The target was the multifunctional methyltransferase subunit TRM112-like protein from Rhabditomorpha.

Target sequence: MKLLTHNFLSSRFLKNVTNGYPLILRANQIANKEVEFNENFVLNMMPKLDYASLYNAAYSIGEAGNMPASLPDDWETNSSLLMELHRVMLCVEIVDGELECPDTGRKFPIKDGIPNLLVNENEV

Starting nanobody, numbered sequentially along the chain: QVQLVETGGGLVQTGGSLRLSCKASGRISIQYAIGWFRQAPGKERDFVAKILWSSGSTTYADSVKGRFTISRDNASNMVYLLMNNLKPEDTAVYYCAAGLDILFEEGLLDDIGYWGQGTQVTVSS

A model of the two together, with the target as the first chain:
């Protein structure tokens, strides 16, 4: 699972869940994948994501690197920051781990890099 | 645990029509979409259309909107892509995919859990 994918995941589809975001991330195995740097992808993605959630997830798994805790106003022109954001979003992969609902504690596995959010009918 | 099998590809002339079929077997979650991607030679996989498994809500790429129709048959676990007014630029391998709805549009394809083998569509001038 790319670390960027975690930013878009929620457990709001579960019954009795009102927030369900962000999911609590636990990484058992992390890989660093080589992905060609694409500045335009990073520039276009940043408005769509929750930066605080990305930073906190990266920090929690020891992959925050040089990410600032708050996004600086000049981030769009900071080439070293754009490259660091690219690394965190696309190059950091959770190969084995777990996602947990922050409201109910419902757990979902990450196996072979794929998050599995399958549920029973009675859970929705 | 979901298996996807595409059928209905082939050779067609410009302005022609094809219907692709995707048979899904196994358990499909209610938050999943089933959809179609296509890959032309030397290009990345592009989103074509999706249908949300629970609601039947459909979404199309702008390039196919008004020409392509995605539909489902829940009784048979079939998803169809009716492709009308085909153009040479529609030539690609078409893949059926199943996964969390949000993953289809955000370029998060590596995290989509289930893919078919693909079916070739060739549109001649």

All structures and binding outcomes here were computed predictions, not laboratory measurements.

The first step made three changes in the binder's CDR3: Ile102→Ala, Asp110→Gln and Asp111→Arg. Ile102 had rested on target Phe8, and Asp110 had formed a salt bridge with target Lys2. Asp111 had touched the target's Met1, hydrogen-bonded to its Thr5 and Lys2 backbone, and sat near its like-charged Glu93. The variant was a far poorer predicted binder and could not be placed reliably. Losing several anchors probably outweighed any relief of charge repulsion.

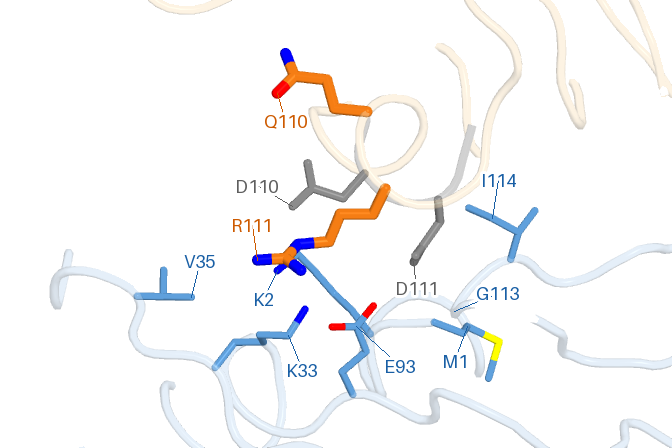
Asp110→Gln and Asp111→Arg near target Met1, Lys2 and Glu93, with old side chains gray, new ones orange and target residues blue. Dashes in these pictures mark polar contacts in a single prediction; a bond that most other predictions lack is treated as absent in the text.

Next came Ile102→Lys and Leu103→Met, replacing the contact with target Phe8 and a light touch on target Thr5. The pair was predicted to be very damaging, leaving the binding mode uncertain. A charged lysine plausibly suited the aromatic ring poorly, though methionine may have contributed.

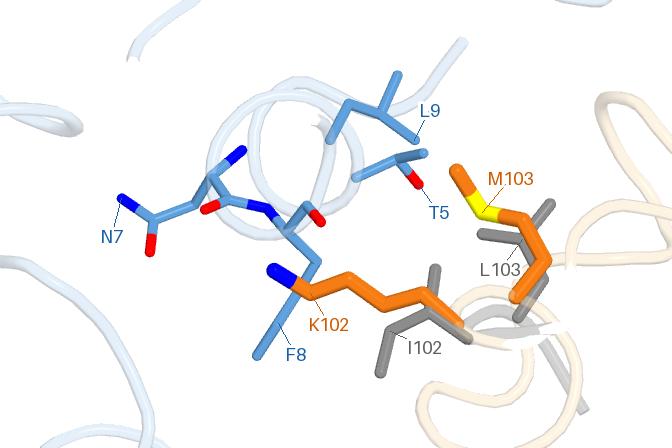
Ile102→Lys and Leu103→Met near target Thr5 and Phe8.

Asp111→Gly removed the side chain beside target Met1, Lys2 and Thr5, while Ile112→Phe enlarged a neighbor with no consistent target contact. Together they were expected to reduce affinity sharply. No dependable pose emerged, perhaps because lost hydrogen bonding and added bulk unsettled CDR3.

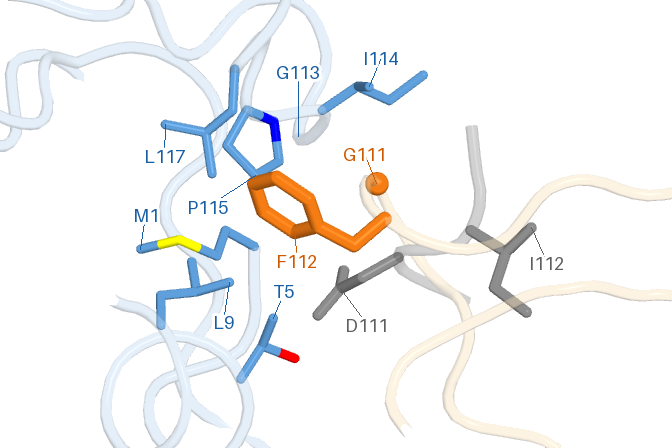
Asp111→Gly and Ile112→Phe near target Met1, Thr5 and Ile114.

Leu108→Tyr altered a CDR3 residue that lay against the target's helical Leu4, Thr5 and Phe8. This change was predicted to be harmful, and the model gave no trustworthy placement. The largely nonpolar patch may have accommodated the ring or its hydroxyl poorly.

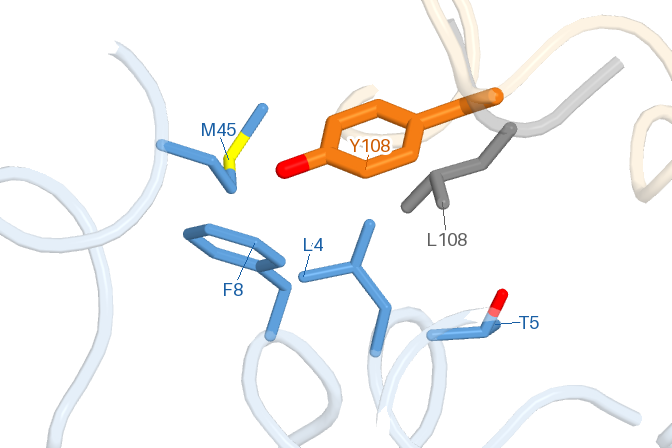
Leu108→Tyr near target Leu4, Thr5 and Phe8.

The following step combined Arg27→Thr and Gln31→Leu in CDR1 with Leu108→Gln. Arg27 had hydrogen-bonded to target Asn120 and the Val119 backbone. Gln31 had touched target Phe13 and bonded to the Leu117 backbone, while Leu108 had covered the helical patch. The result was a much poorer predicted binder with no clear pose. Leucine's side chain cannot hydrogen-bond and glutamine is polar, so both loops may have lost their grip.

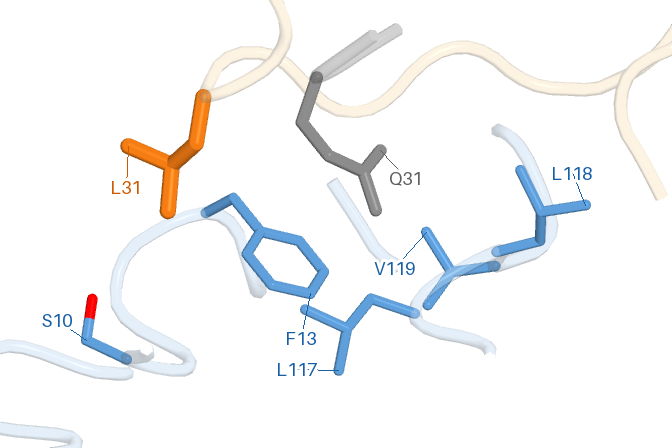
Gln31→Leu near target Phe13 and Leu117.

Leu109→Ser changed a CDR3 residue that had no lasting contact with the target. It was predicted to be helpful, and the variant became the current lead. Serine made no steady contact either, and binder Glu106 lost its salt bridge to target Lys48, so the contacts did not explain the gain.

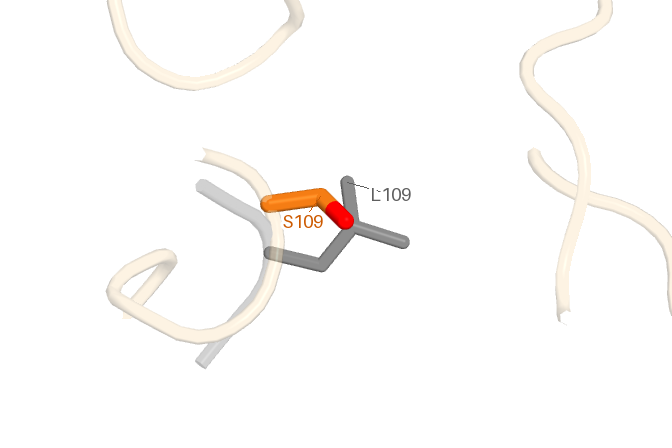
Leu109→Ser, with no target residue close enough to be drawn.

Gly107→Leu and Ile112→Tyr enlarged two CDR3 residues, the first grazing target Leu4 and Phe41, the second target Ile114. Affinity was expected to fall steeply, and no convincing complex was found. The loop may have needed glycine's flexibility or lacked room for an aromatic ring at 112.

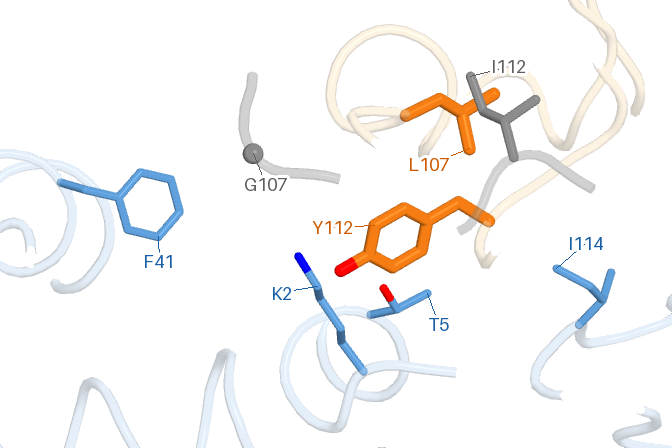
Gly107→Leu and Ile112→Tyr near target Phe41 and Ile114.

Leu100→Ala shortened a CDR3 side chain resting on target Leu117, and Gly113→Arg added one where the binder skimmed target Ile114. The combination was predicted to be severely damaging, with the pose unresolved. Lost hydrophobic contact, crowding by arginine or both could have been responsible.

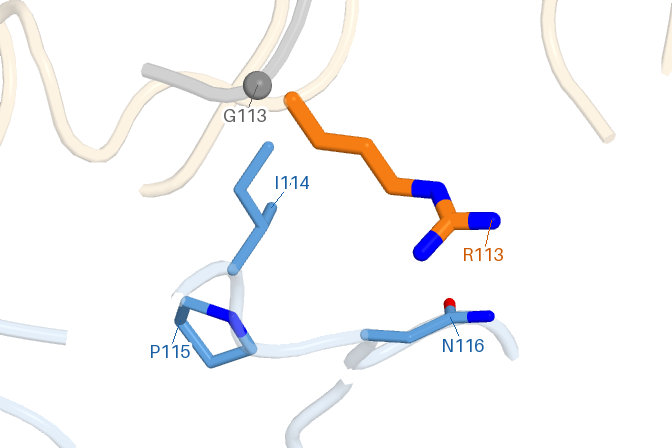
Gly113→Arg near target Ile114, Pro115 and Asn116.

Ile30→Ser, Phe104→Lys and the reversal Ser109→Leu were tried together. Only Ile30, in CDR1, had kept even faint contact, with target Val124. This was a far poorer predicted binder, lacking a reliable orientation. Undoing the earlier gain probably cost something, and Phe104 may have supported CDR3's shape.

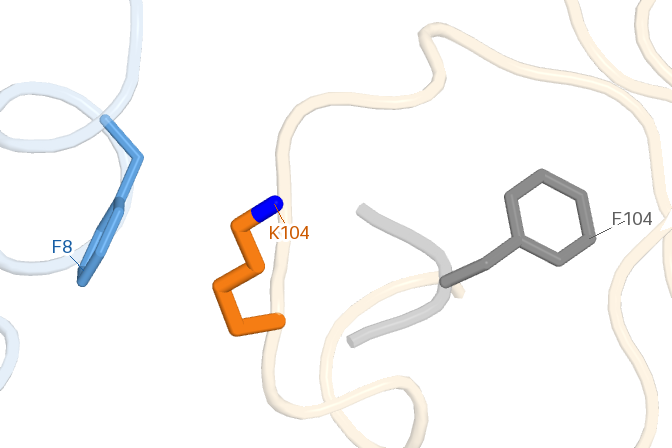
Phe104→Lys near target Phe8.

Glu105→Ser and Glu106→Leu removed two negative charges from CDR3. Glu105 had no regular target contact, and Glu106 only brushed target Phe41 and Met45. The pair was expected to enhance affinity, and both were carried forward. Ser105 remained uninvolved, but Leu106 nestled against target Phe8, Met45 and Lys48. In CDR1, Ser29 and Tyr32 gained hydrogen bonds to the backbone of target Val119 and Leu117, respectively, with Tyr32 also leaning on Leu117. Leucine likely suited its greasy surroundings better than glutamate, although neither change was tested alone.

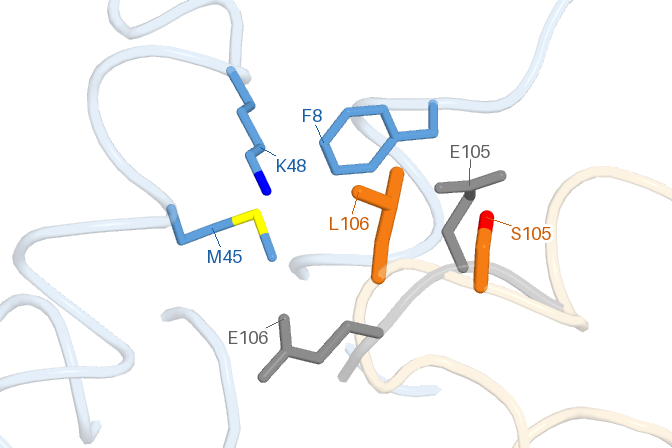
Glu105→Ser and Glu106→Leu near target Phe8, Met45 and Lys48.

Leu108→Phe revisited the residue lying against target Leu4 and Phe8. It was predicted to be advantageous and joined the current lead. The ring contacted target Lys2, Leu4 and Leu90, while binder Arg27 gained a salt bridge to target Glu121 and Leu100 reached target Pro115. The binder gave up its Ile30 contact with Val124, Gln31 hydrogen bond to Leu117 and Asp110 salt bridge to Lys2. Phenylalanine probably filled the nonpolar patch more fully. Tyrosine's setback might thus have reflected its hydroxyl, though it was tried in an earlier background.

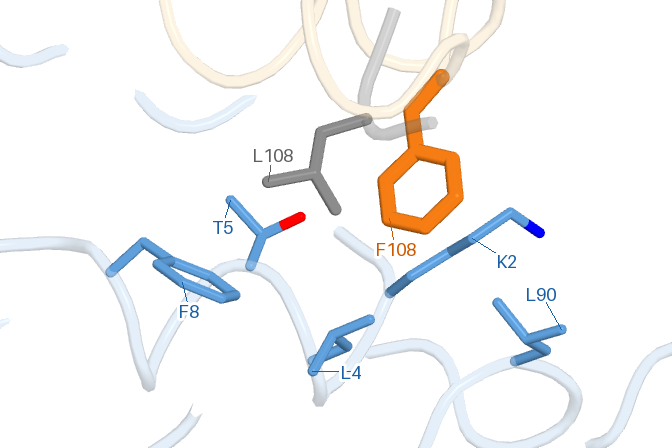
Leu108→Phe near target Lys2, Leu4 and Leu90.

Ser29→Asp, Gln31→Thr and Tyr32→Ile reworked CDR1. On the target, Ser29 had touched Leu118 and bonded to the Val119 backbone, Gln31 had met Phe13, and Tyr32 had covered Leu117 and Leu118 while bonding to the Leu117 backbone. The trio was predicted to be very harmful. Asp29 kept serine's contacts and Thr31 touched both Phe13 and Leu117, but Ile32 retained only Leu118. Despite new contacts from binder Arg27 and Ile30, the bridge to target Glu121 and Leu106's contact with target Met45 disappeared. Losing tyrosine's ring and hydrogen bond was one plausible cause.

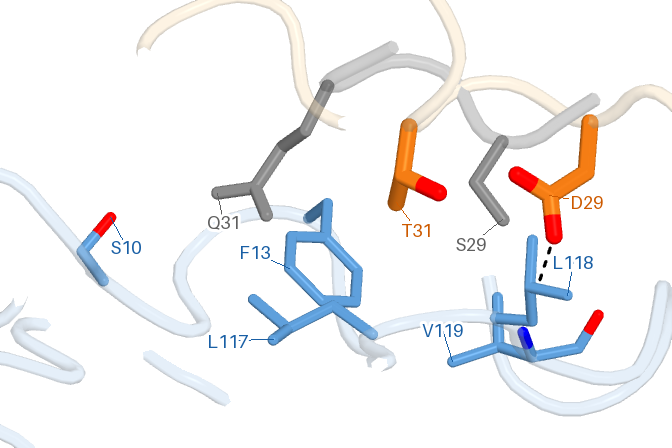
Ser29→Asp and Gln31→Thr near target Phe13, Leu117, Leu118 and Val119.

Gln31→Thr was then paired with Asp111→Tyr. Gln31 had rested on target Phe13, and Asp111 had touched target Met1 and bonded to the Lys2 backbone, near Glu93. A large drop in affinity was expected, and the binder's position became uncertain. A compact hydrogen-bond acceptor may have mattered at 111, although threonine could have shared the blame.

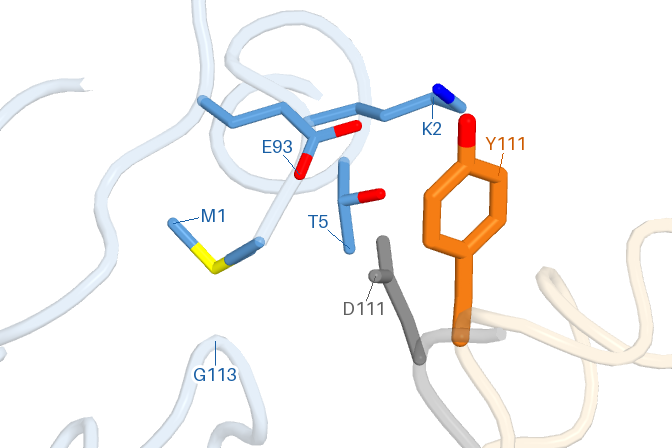
Asp111→Tyr near target Met1, Lys2 and Glu93.

Arg27→Glu reversed the charge of a residue that touched target Asn120 and formed a salt bridge with Glu121. The change was predicted to be harmless but brought no gain, so the current lead kept arginine. Glu27 lost those contacts and sat near the like-charged Glu121, suggesting that the bridge contributed little.

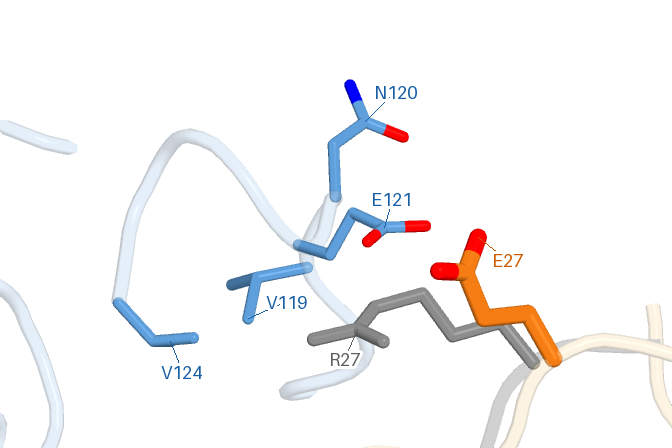
Arg27→Glu near target Asn120 and Glu121.

Ile28→Leu and Ile30→Ser in CDR1 came with Ser55→Gly in CDR2. Only Ile30 had a steady partner, target Phe13. The variant was a better predicted binder, and all three changes were kept. Leu28 grazed target Leu118, Ser30 merely brushed Phe13, and Gly55 made no stable contact, while binder Ser29 lost its touch on Leu118. These contacts offered no clear reason for the gain.

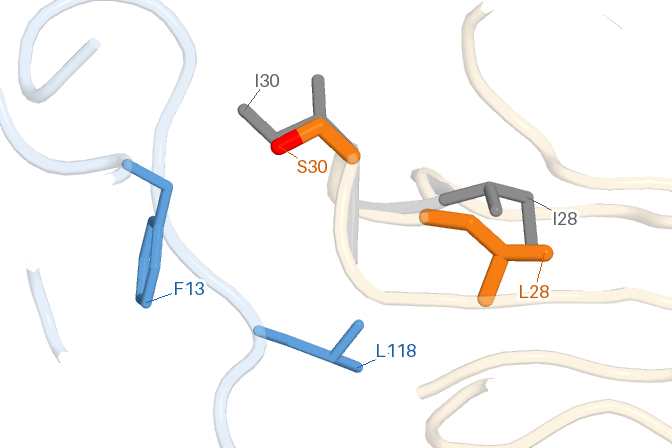
Ile28→Leu and Ile30→Ser near target Phe13 and Leu118.

The best design carried Ile28→Leu, Ile30→Ser, Ser55→Gly, Glu105→Ser, Glu106→Leu, Leu108→Phe and Leu109→Ser. It was a far better predicted binder than the start, with a confidently modelled interface.

Final sequence: QVQLVETGGGLVQTGGSLRLSCKASGRLSSQYAIGWFRQAPGKERDFVAKILWSGGSTTYADSVKGRFTISRDNASNMVYLLMNNLKPEDTAVYYCAAGLDILFSLGFSDDIGYWGQGTQVTVSS

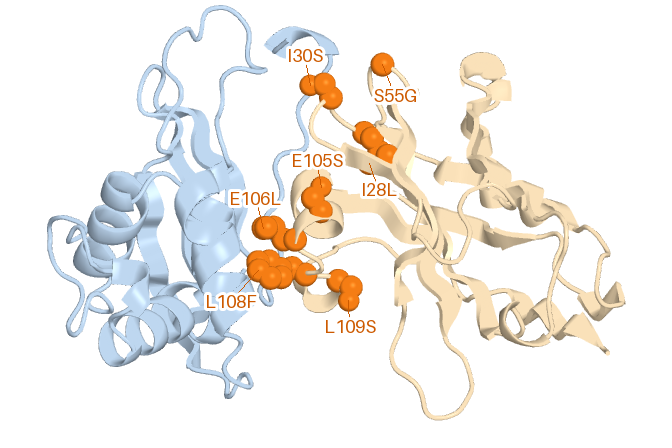
The final complex, with the target pale blue, the binder pale orange and side chains that differ from the start as orange spheres.

The predictions favored a nonpolar CDR3 face: Ile102 against target Phe8, Leu103 against Thr5, Leu106 against Phe8 and Met45, and Phe108 against Lys2, Leu4 and Leu90. Binder Leu100, Tyr32 and Tyr114 covered the target loop containing Pro115, Leu117 and Leu118, and Gln31 met target Phe13. Hydrogen bonds from binder Ser29, Tyr32 and Asp111 to the target backbone completed the interface. Serine was preferred to leucine at binder position 109, while the charge at 27 mattered little.

The predictions disfavored hydroxyl-bearing or polar side chains at binder position 108. They also argued against replacing Gln31, Tyr32, Leu100, Ile102 or Asp111, or enlarging Gly107, Ile112 or Gly113, although these warnings rested on combined changes whose separate effects remained unknown.